# Mutating a minibinder against a Proteus ShlB/FhaC/HecB family protein

The target is a ShlB/FhaC/HecB family hemolysin secretion/activation protein from Proteus.

Target sequence: MGCLFFGASPDYIAENSPRSHYRKLSLNIHYQYLFPYSVSYITSFYGQYTSDNLYSVEKITIDGLNAVRGAKQNKLSANRGLYWRNEINTPWINSFLGQWRFITAVDYGVIYSDQYETKQQSLLAGAMGLSFYRSPFSSQLLINKPFIYPKWLNANQWSLSWSISFAL

Starting binder sequence: GQLATLNLEIDPDGEIDYALFQPFEFDDDGNLVAQLEQYEVGPDASEEEIEAAEAEMERFFRRHRRFFPRFFPFRFLRFRRR

Co-folded model of the target and the binder:
């Protein structure tokens, strides 16, 4: 693909249904920039706006699997909101066990009030950790710390996120 | 073929308070056939949901134990119950 280190390519998604009325407007941005020495920066953004009250599956969830890290409770959902994920990764480091890299991340999310939602809520969290790869196994272990969160969420002062994948 | 992923959130007490297991299968033509049965356990999960997730986590580690020699005791991780 062409030059990517200074550009952002916004994806516009306007969800219209002929029979469901106009329901929401969403914006996805995905961007990767490669620094010198093969350090990479990956940023992604998802934002959503509507005047309708959506079914749960169509609401934005900022504490879900692919949103703000460390608070995966699926309790922060709304018709309107955004989340913004940012991570920096070192190059893969070879070892006799496999490949490793270090990751740091900062994620932000906010859901907004409307006539159907009670209150604006926000999350800000940092994370750091390691990825490991040795075909067909991969794993990532992060330690997370929330800095901004609703007090009723009962977020821990820190947590671990452990991801394990196998392809057979 | 198969692809399986397990995602865990672990609190400072060493207990799991979120888990998601996502198994995938491929047909003979190489197309991905997503399994419908995902196991997602959050902080408000019922005892039945927790038991199902514990069973899936155990099967996941047992199935892949060549990468975890002698099936080391990842079972020391426990779900937080309410």
């Amino acid at each position: 693909m062409g030059c990517l280190f200074f550009g952002a390519s916004p994806d516009y998604i306007a969800e219209n249904s002929p029979r469901s009325h106009y329901r929401k407007l969403s914006l996805n941005i995905h961007y990767q920039y490669l620094f010198p020495y093969s350090v990479s920066y990956i940023t992604s953004f998802y934002g959503q706006y509507t005047s309708d009250n959506l079914y749960s599956v169509e609401k934005i969830t900022i504490d879900g699997l692919n949103a703000v890290r460390g608070a995966k409770q699926n309790k922060l959902s709304a018709n309107r909101g955004l989340y913004w994920r940012n991570e920096i990764n070192t190059p893969w480091i070879n070892s006799f066990l496999g490949q490793w890299r270090f990751i740091t991340a900062v994620d932000y999310g906010v859901i907004y009030s409307d006539q159907y939602e009670t209150k604006q809520q926000s999350l800000l969290a940092g994370a750091m950790g390691l990825s490991f790869y040795r075909s067909p196994f991969s794993s990532q272990l992060l330690i997370n710390k929330p800095f901004i969160y609703p007090k009723w969420l009962n977020a821990n002062q820190w947590s671990l996120s452990w991801s394990i994948s196998f392809a057979l | 073929g198969q692809l399986a992923t397990l995602n865990l959130e672990i609190d400072p007490d060493g207990e799991i308070d979120y888990a998601l297991f996502q198994p995938f299968e491929f047909d003979d033509d190489g197309n991905l056939v997503a399994q419908l049965e995902q196991y997602e356990v959050g902080p408000d999960a019922s005892e039945e949901e927790i038991e199902a997730a514990e069973a899936e986590m155990e099967r996941f580690f047992r199935r892949h134990r060549r990468f975890f020699p002698r099936f080391f005791p990842f079972r020391f991780l426990r779900f937080r119950r309410r």

Every structure and binding outcome described here is a computational prediction, not a measurement.

## Round 1: G1→I and R80→E

In the presence of G1→I and R80→E, predicted binding appears greatly diminished. Binder G1, which opens the first strand, only grazes target L168, and loop residue R80 only grazes target N156. The variant has no reliable pose, and such marginal contacts do not explain why. The starting design remains the reference.

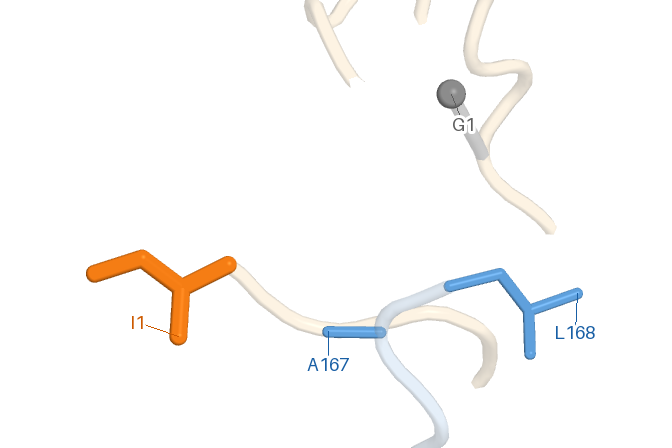
G1→I near target A167 and L168, with the variant laid onto the earlier pose, the old side chain gray, the new one orange and target residues blue. These views use one predicted model apiece and draw its polar contacts as dashes; the description keeps to bonds found in a majority of the models.

## Round 2: L3→M and L6→I

Carrying L3→M and L6→I, the binder is predicted to bind about as well as the reference. In its first strand, L3 rests against target F166 and A167, whereas M3 keeps only A167. Position 6 retains its backbone hydrogen bond to target I164. Strands pair through main-chain atoms, which may explain why these conservative swaps are tolerated. Neither is kept.

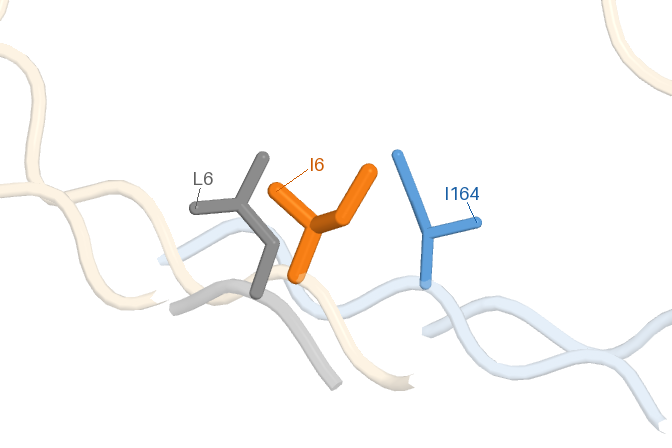
L6→I beside target I164.

## Round 3: L3→M and D11→R

What L3→M and D11→R do, in the model, is boost binding. M3 again contacts target A167 without F166. At the end of the same strand, D11 brushes target N156, while the longer, positive R11 brushes G70 and S159. Binder T5 gains a hydrogen bond to target S165, P12 shifts from target N156 to Q157, and F61 meets target W162.

Since L3→M brought no gain with its previous partner, D11→R is the likelier contributor, though it is never tested alone. Both enter the new reference.

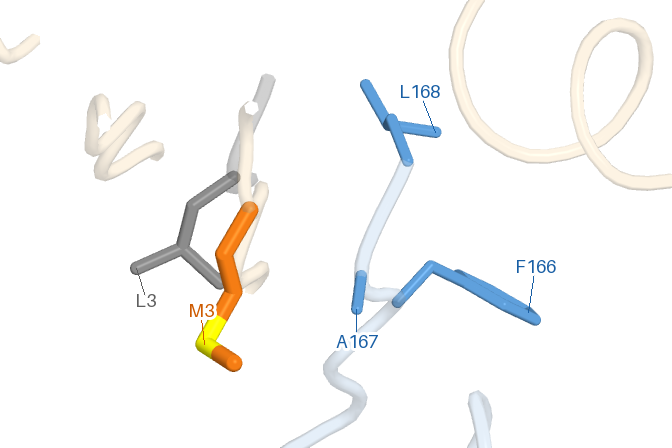
L3→M beside target F166, A167 and L168.

## Round 4: F60→M

When F60→M is introduced into the reference, predicted binding weakens. F60, on the binder's helix, lies against target I164 and F166, but M60 reaches only F166. Binder F61 also loses target W162 and I164, and F67 loses F166, although the first strand gains some packing. A broad, rigid ring probably supports this hydrophobic cluster better than flexible methionine does. F60 stays.

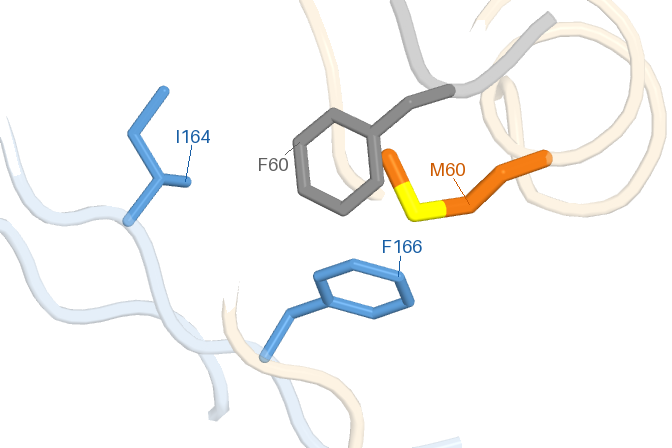
F60→M beside target I164 and F166.

## Round 5: T5→A

According to the prediction, the T5→A variant binds about the same as the reference. In the binder's first strand, T5 hydrogen-bonds to target S165. Alanine has no hydroxyl and simply rests against that serine, while binder F68 loses contact with target W162. The hydrogen bond therefore seems dispensable, but with nothing gained, the reference keeps T5.

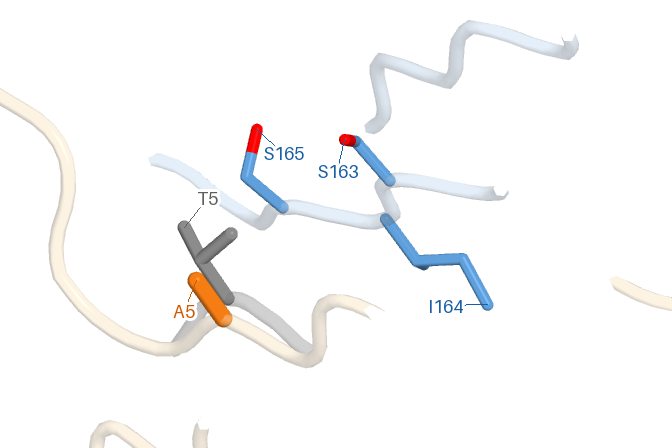
T5→A beside target S163, I164 and S165.

## Round 6: R63→H and F68→S

With R63→H and F68→S, modelled binding appears diminished. Binder R63, on the helix, scarcely reaches target L168, while F68, in the following loop, packs against target W162 and F166. Neither replacement makes a lasting contact, and binder F60 and F61 slide toward target L168 and F166. Trading an aromatic ring for a small polar group is the more plausible cause, although the mutations are not separated. Both are dropped.

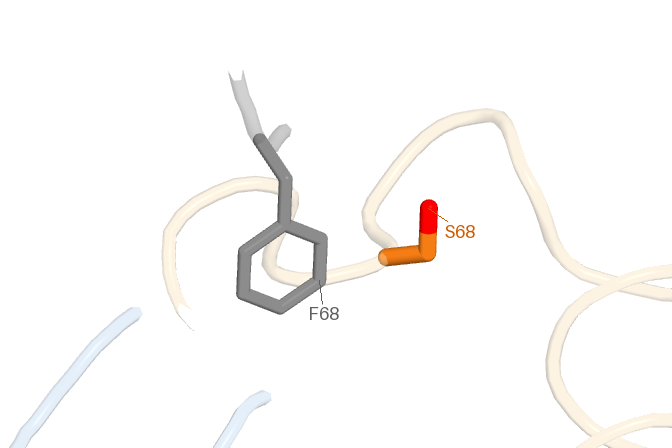
F68→S, with the old binder laid onto the new pose and no target residue close enough to draw.

## Round 7: M3→N and P43→H

Carrying M3→N and P43→H, the binder is expected to bind far more weakly than the reference. Binder M3 contacts target A167, and loop residue P43 contacts target Q73; the variant cannot be placed with confidence. Asparagine is polar and poorly suited to strands, and replacing proline loosens a loop, so either could be responsible. The reference stands.

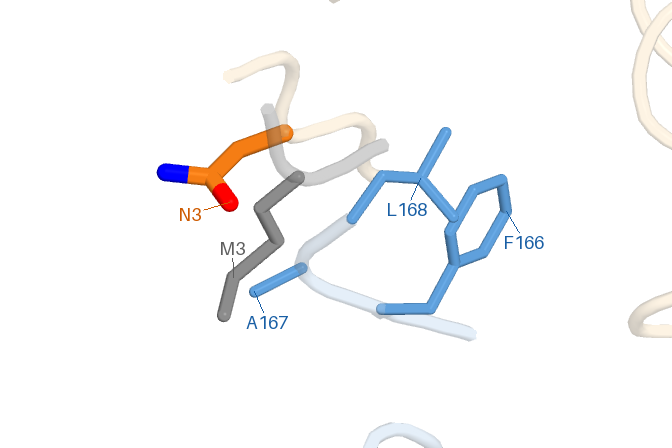
M3→N beside target F166, A167 and L168.

## Round 8: E9→D

E9→D reduces predicted binding. In the binder's first strand, E9 forms a salt bridge with target K72, hydrogen-bonds to target S161 and packs against both. D9 keeps the polar interactions but loses the packing on S161, and binder F60, F61 and F67 lose hydrophobic contacts. Charge alone seems insufficient: aspartate is one carbon shorter and may hold the same partners only by shifting the binder. E9 stays.

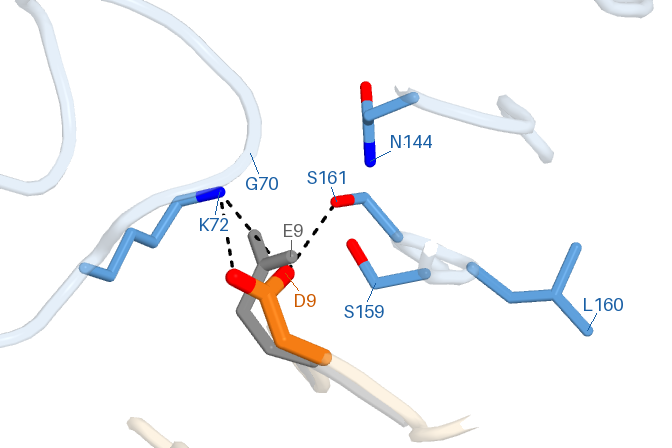
E9→D among target G70, K72, N144, S159, L160 and S161.

## Round 9: E40→L

When E40→L is introduced, predicted binding is greatly weakened. E40, in the binder's fourth strand, only skims target N74, and L40 finds no stable partner. The larger changes lie elsewhere: binder P43 leaves target Q73, D44 loses its salt bridge to target K75, and F60 leaves target I164. Glutamate may help position the binder's loop against this polar stretch, so even a slight contact can mark an important residue. The mutation is discarded.

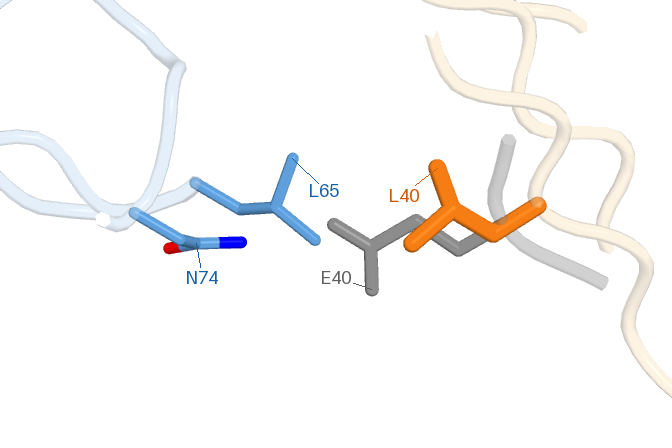
E40→L near target L65 and N74.

## Round 10: P12→A

According to the prediction, the P12→A variant binds much worse than the reference. Binder P12, just past the first strand, nestles against target Q157 and W158, whereas alanine keeps only W158. Binder F60 and F61 also slip from target I164 and W162 toward L168 and F166. Proline's ring probably supplies both a packing surface and a backbone restraint that sets the binder's alignment. P12 stays.

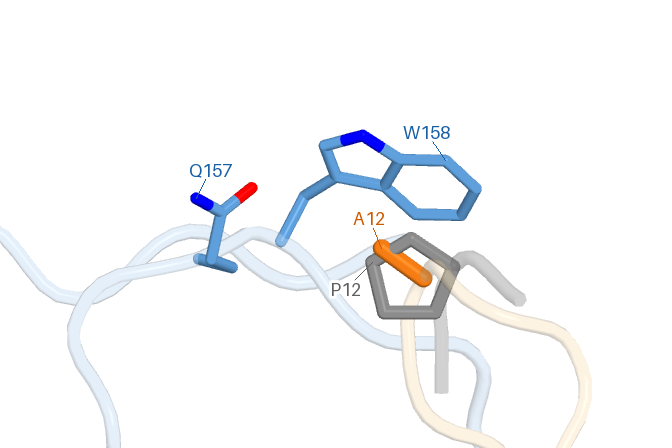
P12→A beside target Q157 and W158.

## Round 11: P12→Q

In the presence of P12→Q, computed binding appears sharply diminished. Like alanine, glutamine in this binder loop keeps target W158 but loses Q157, and binder F60 and F61 again leave target I164 and W162. A smaller and a longer side chain give similar results, which suggests that proline's shape and rigidity matter more than bulk. The reference is unchanged.

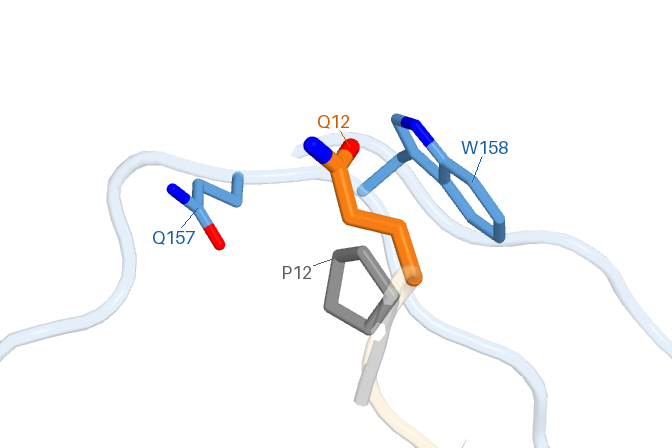
P12→Q beside target Q157 and W158.

## Round 12: L6→I and L8→Q

Carrying L6→I and L8→Q, the binder is predicted to be far weaker than the reference. Both first-strand positions keep their backbone hydrogen bonds, to target I164 and W162 respectively. I6 adds packing on target I164 and F166, and Q8 adds packing and a hydrogen bond with W162. However, binder N7 loses its hydrogen bond to target S163, F60 loses I164, and F61 loses W162.

L6→I was tolerated in round 2, so suspicion falls on placing polar glutamine in a hydrophobic cluster, though L8→Q is not isolated. New contacts need not mean a better design, and neither mutation is kept.

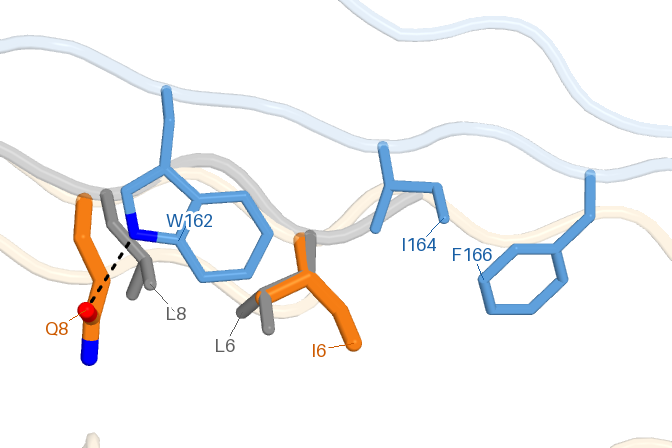
L6→I and L8→Q beside target W162, I164 and F166.

## Round 13: H64→Y

H64→Y boosts predicted binding. On the binder's helix, H64 contacts target F166, while Y64 spans both F166 and L168. Tyrosine's larger ring plausibly covers this nonpolar patch more fully than the more polar histidine, enough to outweigh binder F68 losing target W162. This variant becomes the reference.

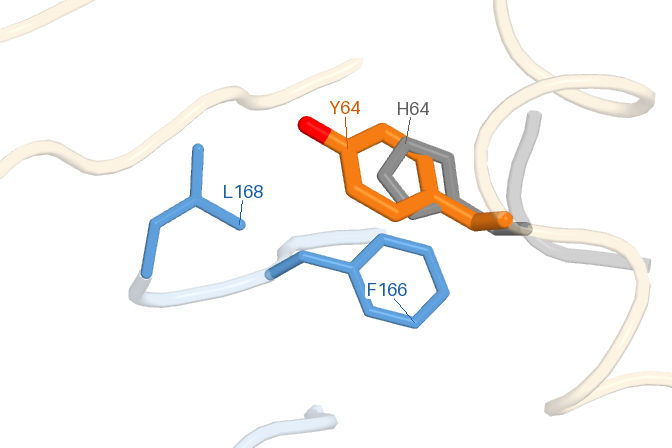
H64→Y beside target F166 and L168.

## Round 14: T5→W and Y18→E

When T5→W and Y18→E are introduced, predicted binding is severely weakened. Binder T5 hydrogen-bonds to target S165, and Y18, in the second strand, lies against target K72; the variant yields no trustworthy pose. Alanine was tolerated at position 5, so tryptophan's bulk is a likelier problem than the missing hydroxyl. Alternatively, glutamate may not replace the surface that tyrosine offers lysine's carbon chain, despite its complementary charge. Both are dropped.

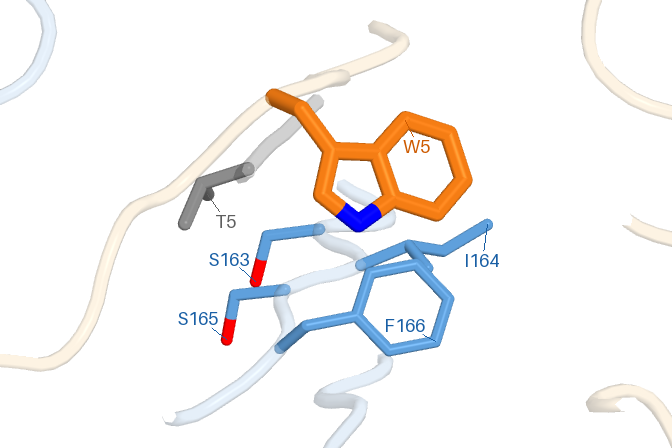
T5→W beside target S163, I164, S165 and F166.

## Round 15: A4→D

According to the prediction, the A4→D variant binds better than the reference. This first-strand position makes the same backbone hydrogen bond to target F166 before and after. The gains appear at the strand's other end, where binder R11 now hydrogen-bonds to the backbone of target G70 and A71 and packs against S159. A subtle change in seating is possible, but the local contacts do not explain the benefit. D4 joins the reference.

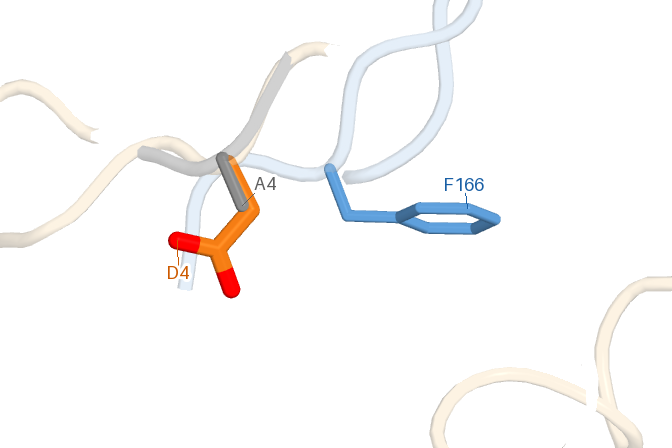
A4→D beside target F166.

## Round 16: E9→L and D17→Q

With E9→L and D17→Q, modelled binding appears diminished. Binder L9 packs against target G70, K72, S159 and S161, but cannot make glutamate's salt bridge to K72 or hydrogen bond to S161. In the second strand, D17 hydrogen-bonds to target Q73, whereas Q17 bonds to the backbone of A71. Binder R11 also loses its newly gained contacts. Extra packing apparently does not compensate for the disrupted polar network, though the blame cannot be divided. Neither is kept.

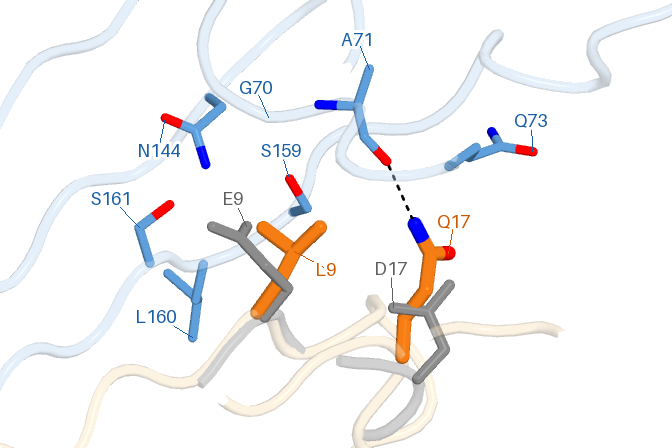
E9→L and D17→Q among target G70, A71, Q73, N144, S159, L160 and S161.

## The final design

The best design is the round 15 variant, carrying L3→M, A4→D, D11→R and H64→Y. It has a confidently modelled interface and is predicted to bind far better than the starting design.

Final binder sequence: GQMDTLNLEIRPDGEIDYALFQPFEFDDDGNLVAQLEQYEVGPDASEEEIEAAEAEMERFFRRYRRFFPRFFPFRFLRFRRR

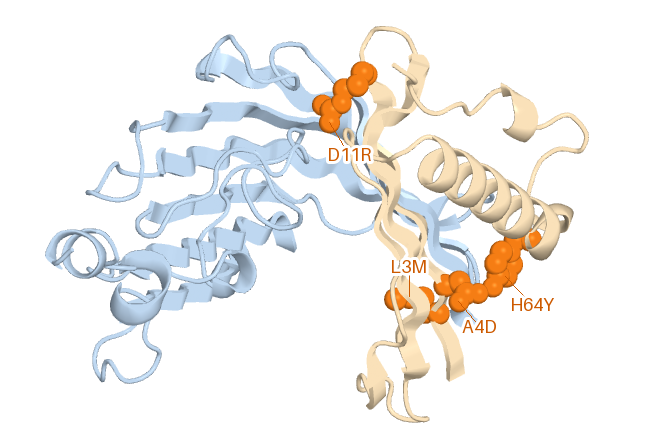
The whole final complex, with the target pale blue, the binder pale orange and side chains that differ from the start as orange spheres.

## What this target wants from a binder

The predictions favor a binder that pairs a strand with target L160 to L168, through the backbone of binder positions 2, 4, 6, 8 and 10. Along that strand, they favor a nonpolar residue at 3, aspartate over alanine at 4, a small residue at 5 and hydrophobic residues at 6 and 8. Proline should follow at 12, against target Q157 and W158.

They also favor aromatic cover over target W162, I164, F166 and L168, supplied by binder F60, F61, Y64, F67, F68 and F72. The target's G70 to K75 loop suits polar partners: binder E9 for K72, R11 for the G70 and A71 backbone, D17 for Q73 and D44 for K75. Binder Y18 and P43 add packing there, and E40 may give indirect support.

The clearest changes to avoid are replacing P12, shortening E9, making position 40 leucine and swapping the ring at 60 for methionine. Paired mutations also caution, less directly, against bulk at 5 and polar side chains at 3, 8 or 68.